# Side-chain replacements in a minibinder against a DOT1 domain-containing protein

The surface covered by the binder on its target, a DOT1 domain-containing protein from Umbelopsis, consisted largely of loops in which acidic side chains lay among leucines and aromatic rings. The binder, an 87-residue miniprotein, met this surface with two helices.

Target sequence: MERFEDVYKESDDFHNDQEDMFPAYIDGVDTTCAPYCPSSANRIYRALSMVNVQPSDHVMDMGSGDGRVCAAAVGEFNAARAVGIETEDYLIEKSWELAKRIMPQDKLDRLEFIQGDFLAPSLASTIKDPRLSVIFLYLLPEFNHLYKDFLIEHYERGTRIVSFTFDLKDIKELQLQQRDELEGIFIYQKLKQ

Starting binder sequence: MLGKLSKKEKKKEIEKIDKILEKLQKLKKGVNKLLKIVREKKKKANESSILSKEDLDKIAERLQKIKGNIIILQFIFARLKNKVKKQ

Predicted structure:
Amino acid sequence: MERFEDVYKESDDFHNDQEDMFPAYIDGVDTTCAPYCPSSANRIYRALSMVNVQPSDHVMDMGSGDGRVCAAAVGEFNAARAVGIETEDYLIEKSWELAKRIMPQDKLDRLEFIQGDFLAPSLASTIKDPRLSVIFLYLLPEFNHLYKDFLIEHYERGTRIVSFTFDLKDIKELQLQQRDELEGIFIYQKLKQ
Amino acid sequence: MLGKLSKKEKKKEIEKIDKILEKLQKLKKGVNKLLKIVREKKKKANESSILSKEDLDKIAERLQKIKGNIIILQFIFARLKNKVKKQ
């Protein structure tokens, strides 16, 4: 088995900067809400450590890209399940290709990569799954209103919400509990009353 | 006027947009380099440093906001490129 950081650093060879590559040169990237901007392997490791992913966790990545968040959650942190949602077919295919290099089949069985629009009605049962305990997102602030009710519903249930780069301060219901200014990580969690 | 570009005019506009996106990518790389410098200085702040960890966190916060704005601009120009292609 290859190492997570080696496989996903190699996948960054297309990027001159191994963080936050915007795929402006890849035609067909049509995300109204979340362009493909992969976070570095180190940034993802940091975020998973900060949120303290456990073997009991069910993780979702709202725009999974090449699947690196889900792959790290299962492969490196032993999460019970990780689901990635991505609109682009080629990224779904790449997600499986890369994950197979870093983990055995019994861990691969905990992964699911779904092609589709996160807001499509066909995905409603998947995104509303009450077992989801950690949700990752990388959203431009102008699109936060589209996901507000979804995020609040899970947050009220105790799901931890992790945002890259952009805080979610315009969603007043979410309490920020942890942040890393250097890596641009924001973690929201409801405190017990 | 806005909806009636020739094939040659479309190519020229796309090339201009691509140059802007390239410049934005270079700016983002510069911000990431500065964040790496702040990261290294923060590791050394307990040893001997004029800048406190709190000062370095403030700098990192501002750099991340600049990076966020560059990403927003990249998205805007990527959408504009698609608009030109569809004409």
């Amino acid at each position: 088995m290859e190492r997570f950081e080696d496989v996903y650093k190699e996948s960054d060879d297309f990027h001159n900067d191994q963080e936050d590559m915007f795929p402006a040169y890849i035609d067909g990237v049509d995300t109204t809400c979340a362009p493909y901007c992969p976070s570095s392997a180190n940034r993802i490791y940091r975020a998973l450590s900060m949120v303290n992913v456990q073997p009991s966790d069910h993780v979702m990545d709202m725009g999974s890209g090449d699947g690196r968040v889900c792959a790290a959650a299962v492969g490196e942190f032993n999460a019970a399940r990780a689901v990635g949602i991505e609109t682009e077919d080629y990224l779904i295919e790449k997600s499986w290709e890369l994950a197979k290099r870093i983990m055995p089949q019994d861990k691969l069985d905990r992964l699911e990569f779904i092609q589709g629009d996160f807001l499509a009605p066909s995905l409603a049962s998947t995104i509303k799954d009450p077992r989801l305990s950690v949700i990752f997102l990388y959203l431009l602030p102008e699109f936060n209103h589209l996901y507000k009710d979804f995020l609040i519903e899970h947050y009220e249930r105790g799901t931890r919400i992790v945002s890259f780069t952009f805080d979610l301060k315009d969603i007043k219901e979410l309490q920020l509990q942890q942040r890393d200014e250097l890596e641009g990580i924001f973690i929201y969690q409801k405190l017990k009353q | 006027m806005l909806g009636k570009l020739s094939k040659k005019e479309k190519k020229k506009e796309i090339e201009k947009i691509d140059k802007i996106l390239e410049k934005l990518q270079k700016l983002k790389k510069g911000v990431n380099k500065l964040l790496k410098i702040v990261r290294e200085k923060k590791k050394k702040a307990n040893e001997s440093s004029i800048l406190s960890k709190e000062d370095l966190d403030k700098i990192a916060e501002r750099l991340q906001k600049i990076k966020g704005n560059i990403i927003i601009l990249q998205f805007i120009f990527a959408r504009l490129k698609n608009k030109v292609k569809k004409q």

At the outset, binder helix 1 touched target D17, D20, L182 and E183. Helix 2 ran from target R179 and E181, past F166, to L140, F143 and F22. All structures and changes in binding described here were computed, and none was checked by experiment. Each step was made on, and compared with, the best design so far, termed the working design.

## 1. K29Y+F75Y

With K29Y+F75Y, the design was expected to bind about as well as before. In helix 1, K29 had rested against target D17, which the tyrosine only grazed. In helix 2, Y75 kept the phenylalanine's contacts with target L140 and F143 but lost T32 and P35. Neither replacement was kept.

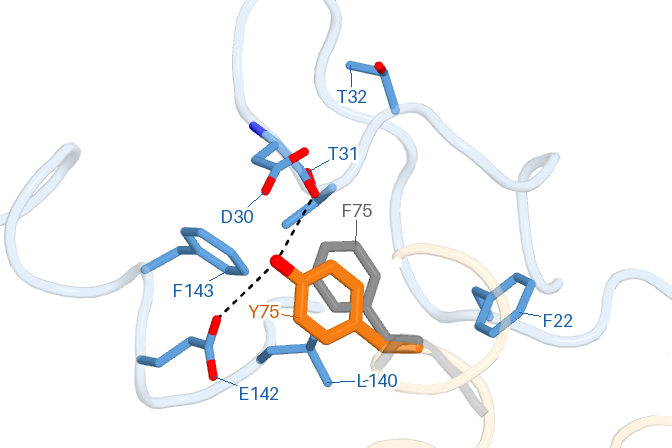
F75Y is shown with target F22, L140, E142 and F143, with the old side chain gray, the new one orange and target residues blue. Each close-up shows one of several predicted models, with close polar atoms joined by dashes; a bond that most other predictions lack is treated as absent in the text.

## 2. N32K+K67R

N32K+K67R also left predicted binding essentially unchanged. Binder N32 had only brushed target E19, whereas K32 formed a salt bridge with it. Binder R67 preserved the lysine's bridge to target D20 and added hydrogen bonds to the backbone of E181 and L182. Losses elsewhere, including the bridge from binder R39 to target E183, may have offset these gains, and the starting design remained in use.

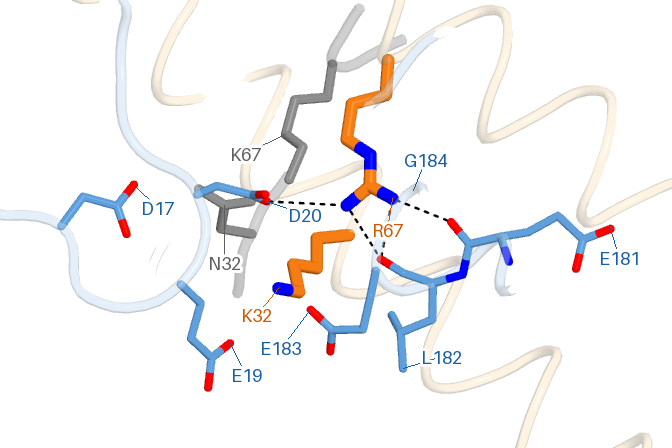
N32K+K67R is shown with target E19, D20, E181 and L182.

## 3. A60V+G68T

The A60V+G68T variant was expected to be a far weaker binder and was discarded. In helix 2, A60 had sat against target E181 and L182, and G68 had skimmed target T165 and F166. The variant could not be placed reliably on the target. Branched side chains may have crowded these close approaches, although the two effects were not separated.

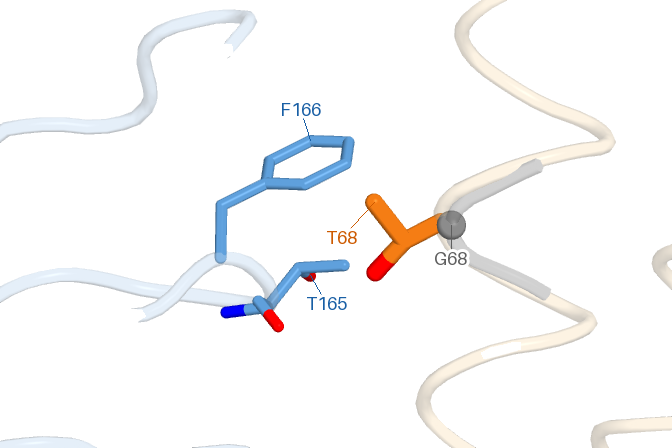
G68T is overlaid on the earlier design's pose beside target T165 and F166.

## 4. D18E

D18E made no appreciable difference to expected binding and was not retained. Neither acidic side chain made a lasting contact with the target from this helix 1 position. The binder did shift, and its K28 and K29 ceased to pack against target D20 and D17, respectively.

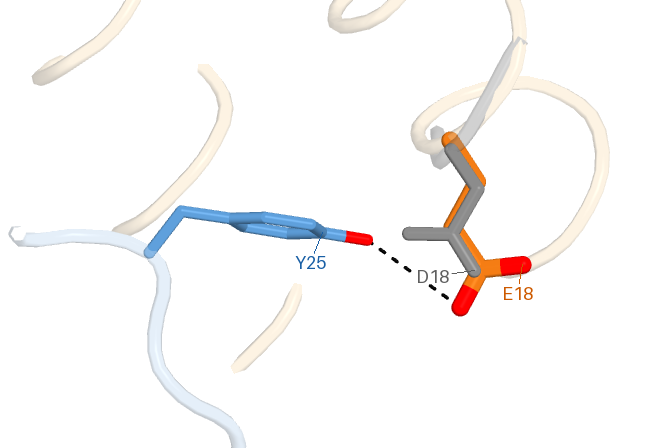
D18E is shown with target Y25.

## 5. D18V

D18V likewise gave a binder of similar predicted strength and was set aside. Valine engaged the target no more than aspartate had, which suggested that charge and shape mattered little at this position.

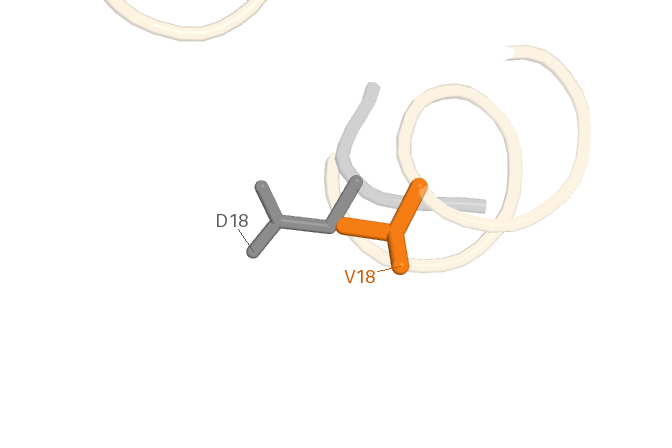
D18V is shown with no target residue near enough to be drawn.

## 6. D57L+F75Y

D57L+F75Y was expected to yield a stronger binder, and it became the working design. In helix 2, D57 had held a negative charge near target E181, whereas leucine packed against that residue, plausibly relieving repulsion. Binder Y75 retained target P35, L140 and F143 and exchanged T32 for F22 and T31. Since F75Y had brought no gain alongside K29Y, D57L was a tempting explanation, but neither replacement was tested alone.

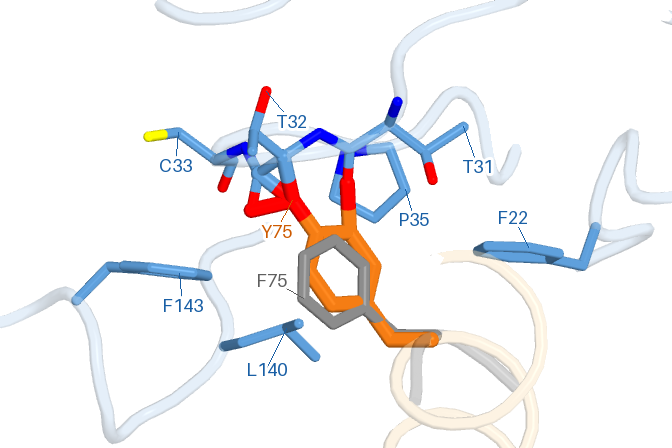
F75Y is shown among target F22, T31, P35, L140 and F143.

## 7. L57A+A60E

A much weaker binder was expected from L57A+A60E, so both replacements were dropped. Binder L57 and A60 had lain against target E181 and L182, respectively, and no dependable bound arrangement emerged for the variant. Glutamate probably brought both bulk and negative charge too near target E181, though shortening the leucine may also have contributed.

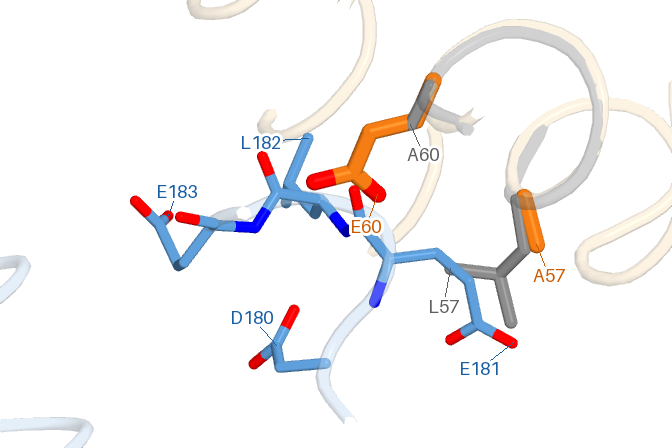
L57A+A60E is overlaid on the earlier design's pose beside target D180, E181, L182 and E183.

## 8. Q74E+I76Q

After Q74E+I76Q, the design was expected to be a stronger binder, and both helix 2 replacements were carried forward. Binder E74 rested on target F22 as the glutamine had, while position 76 had no persistent partner before or after. Binder Y75 gained a contact with target E142, but the contacts offered no clear explanation or way to assign credit.

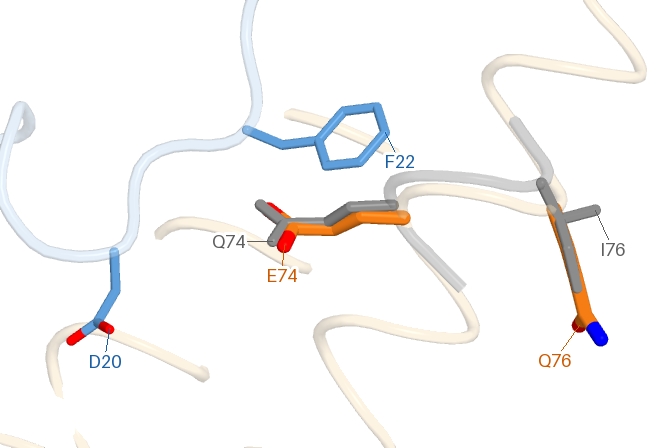
Q74E+I76Q is shown with target D20 and F22.

## 9. L57T+E74Q

The L57T+E74Q variant was expected to be a weaker binder and was rejected. Binder positions 57 and 74 still touched target E181 and F22, respectively. However, binder K65 now approached the similarly charged target K169, and binder Y75 lost target E142. The result was compatible with a preference for L57, E74 or both.

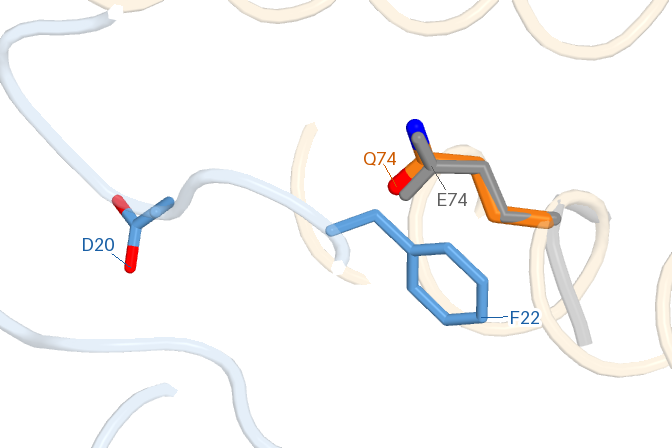
E74Q is shown with target D20 and F22.

## 10. A60I

A60I alone was expected to make a far weaker binder, and alanine was retained. Its methyl group had fitted against target L182, whereas the isoleucine variant had no trustworthy placement. All three larger residues tried at binder position 60 had now accompanied severe losses, and this isolated case suggested that space there was limited.

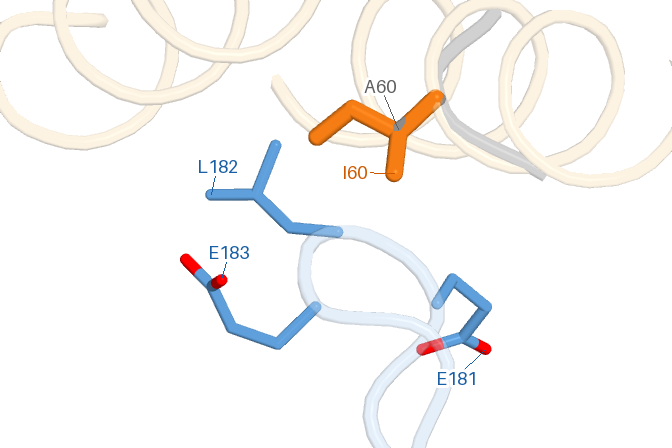
A60I is overlaid on the earlier design's pose beside target E181, L182 and E183.

## 11. R39K

Predicted binding stayed about level with R39K, which was not adopted. Like arginine, lysine at this helix 1 position lay against target L182 and formed a salt bridge with E183. Either long, positively charged side chain apparently served.

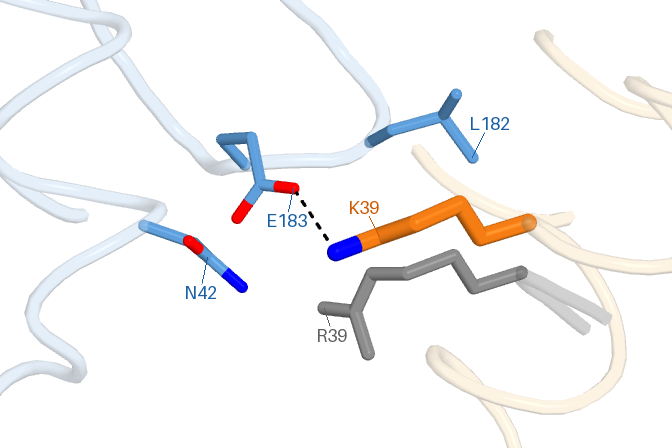
R39K is shown with target N42, L182 and E183.

## 12. L35Y+V38I

L35Y+V38I was expected to produce a much weaker binder and was abandoned. In helix 1, L35 had lightly touched target L182 and V38 had packed against it. The variant's position on the target was uncertain. Added bulk may have disturbed the fit around that leucine or between the binder's own helices, but neither replacement could be singled out.

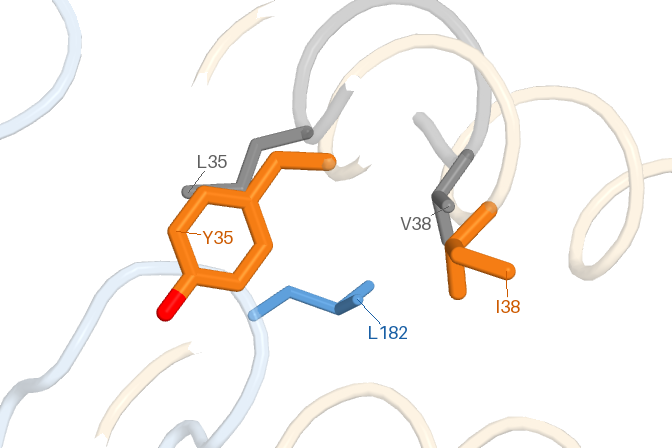
L35Y+V38I is shown with target L182.

## 13. K28H

The K28H variant was expected to be a comparable binder, leaving the working design unaltered. Lysine in helix 1 had hydrogen-bonded to the backbone of target D20. Histidine bonded to that of E19 instead and lay against D20 and M21, so one backbone interaction seemingly substituted for another. Binder I71 and Y75 lost target Y138 and E142, respectively, without evident net cost.

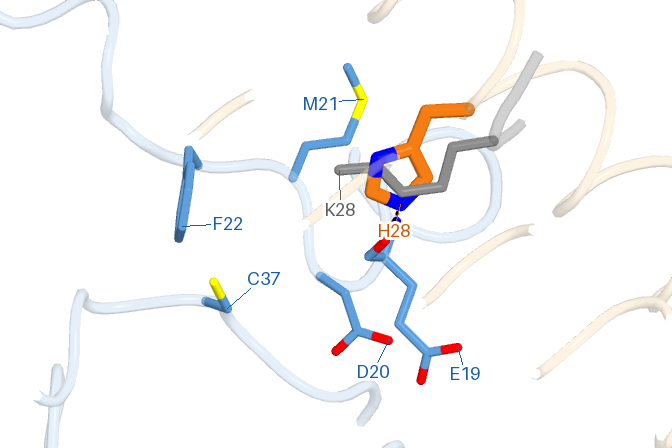
K28H is shown with target E19, D20, M21 and F22.

## 14. K81M+K85D

A weaker binder was expected with K81M+K85D, and the pair was not kept. These helix 2 lysines had bridged to target D27 in the starting model, though neither held a stable contact in the working design. Both new residues touched target Y25, and D85 hydrogen-bonded to it, but D85 also sat near target D27. Repulsion and the loss of positive charge near an acidic surface may have outweighed the added contacts.

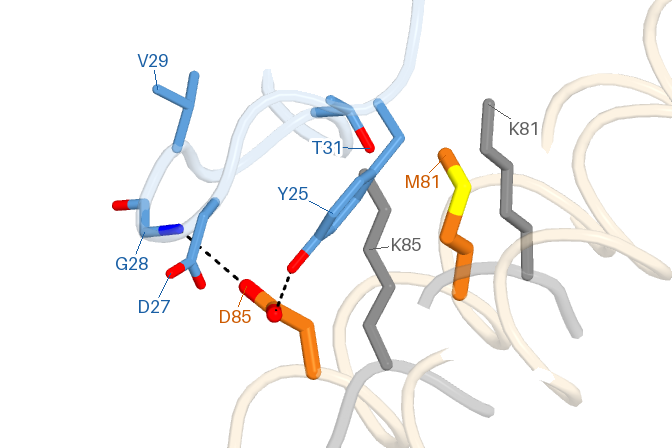
K81M+K85D is shown with target Y25, D27 and T31.

## 15. K42H

K42H was expected to give a stronger binder and entered the working design. Lysine in helix 1 had scarcely reached target L182, whereas the histidine ring settled against it. Binder L57 also gained contact with L182 and binder R39 hydrogen-bonded to its backbone, although binder V38 lost touch with it. A closer fit around this target leucine was the likely benefit.

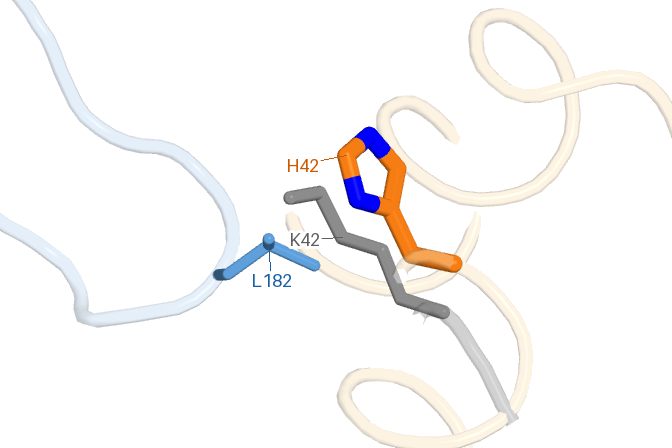
K42H is shown with target L182.

## 16. I71L

No real change in binding was expected from I71L, and isoleucine stayed. Both isomers reached from helix 2 to the rings of target Y138 and F166, suggesting that this hydrophobic patch tolerated either branching pattern.

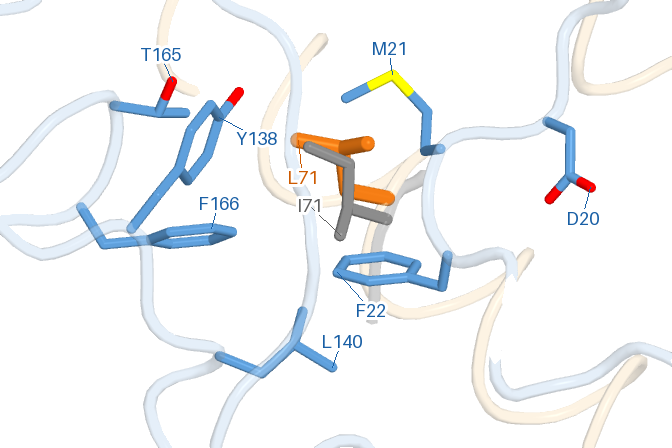
I71L is shown with target Y138, L140 and F166.

## The final design and the target's preferences

The best design came from step 15 and carried K42H+D57L+Q74E+F75Y+I76Q. It was expected to be a far stronger binder than the starting design, and its interface was modelled with confidence.

Final binder sequence: MLGKLSKKEKKKEIEKIDKILEKLQKLKKGVNKLLKIVREKHKKANESSILSKEDLLKIAERLQKIKGNIIILEYQFARLKNKVKKQ

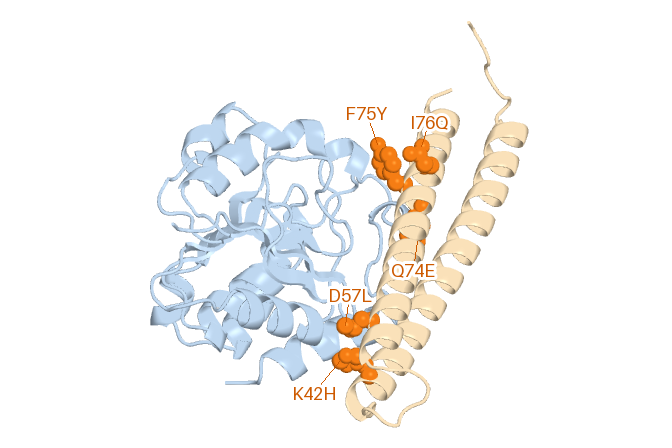
The whole final complex is shown with the target pale blue, the binder pale orange and the side chains that differ from the start as orange spheres.

The predictions favored a close fit around target E181 and L182, with histidine at binder position 42, a small alanine at 60 and arginine or lysine at 39 to pair with target E183. Along helix 2, they accepted isoleucine or leucine at 71 against target Y138 and F166. Binder L57 with Y75, and E74 with Q76, were favored as pairs. In the final model, binder Y75 lay among target F22, L140 and F143, and binder E74 hydrogen-bonded to target Y25. Salt bridges joined binder E61, K67 and R79 to target R179, D20 and E142, respectively, although their necessity was not tested.

The predictions argued most clearly against enlarging binder A60. On the less direct evidence of paired replacements, they also disfavored extra bulk at binder positions 35, 38 and 68, and acidic residues at 57 or 85, where these faced the target's own negative charges.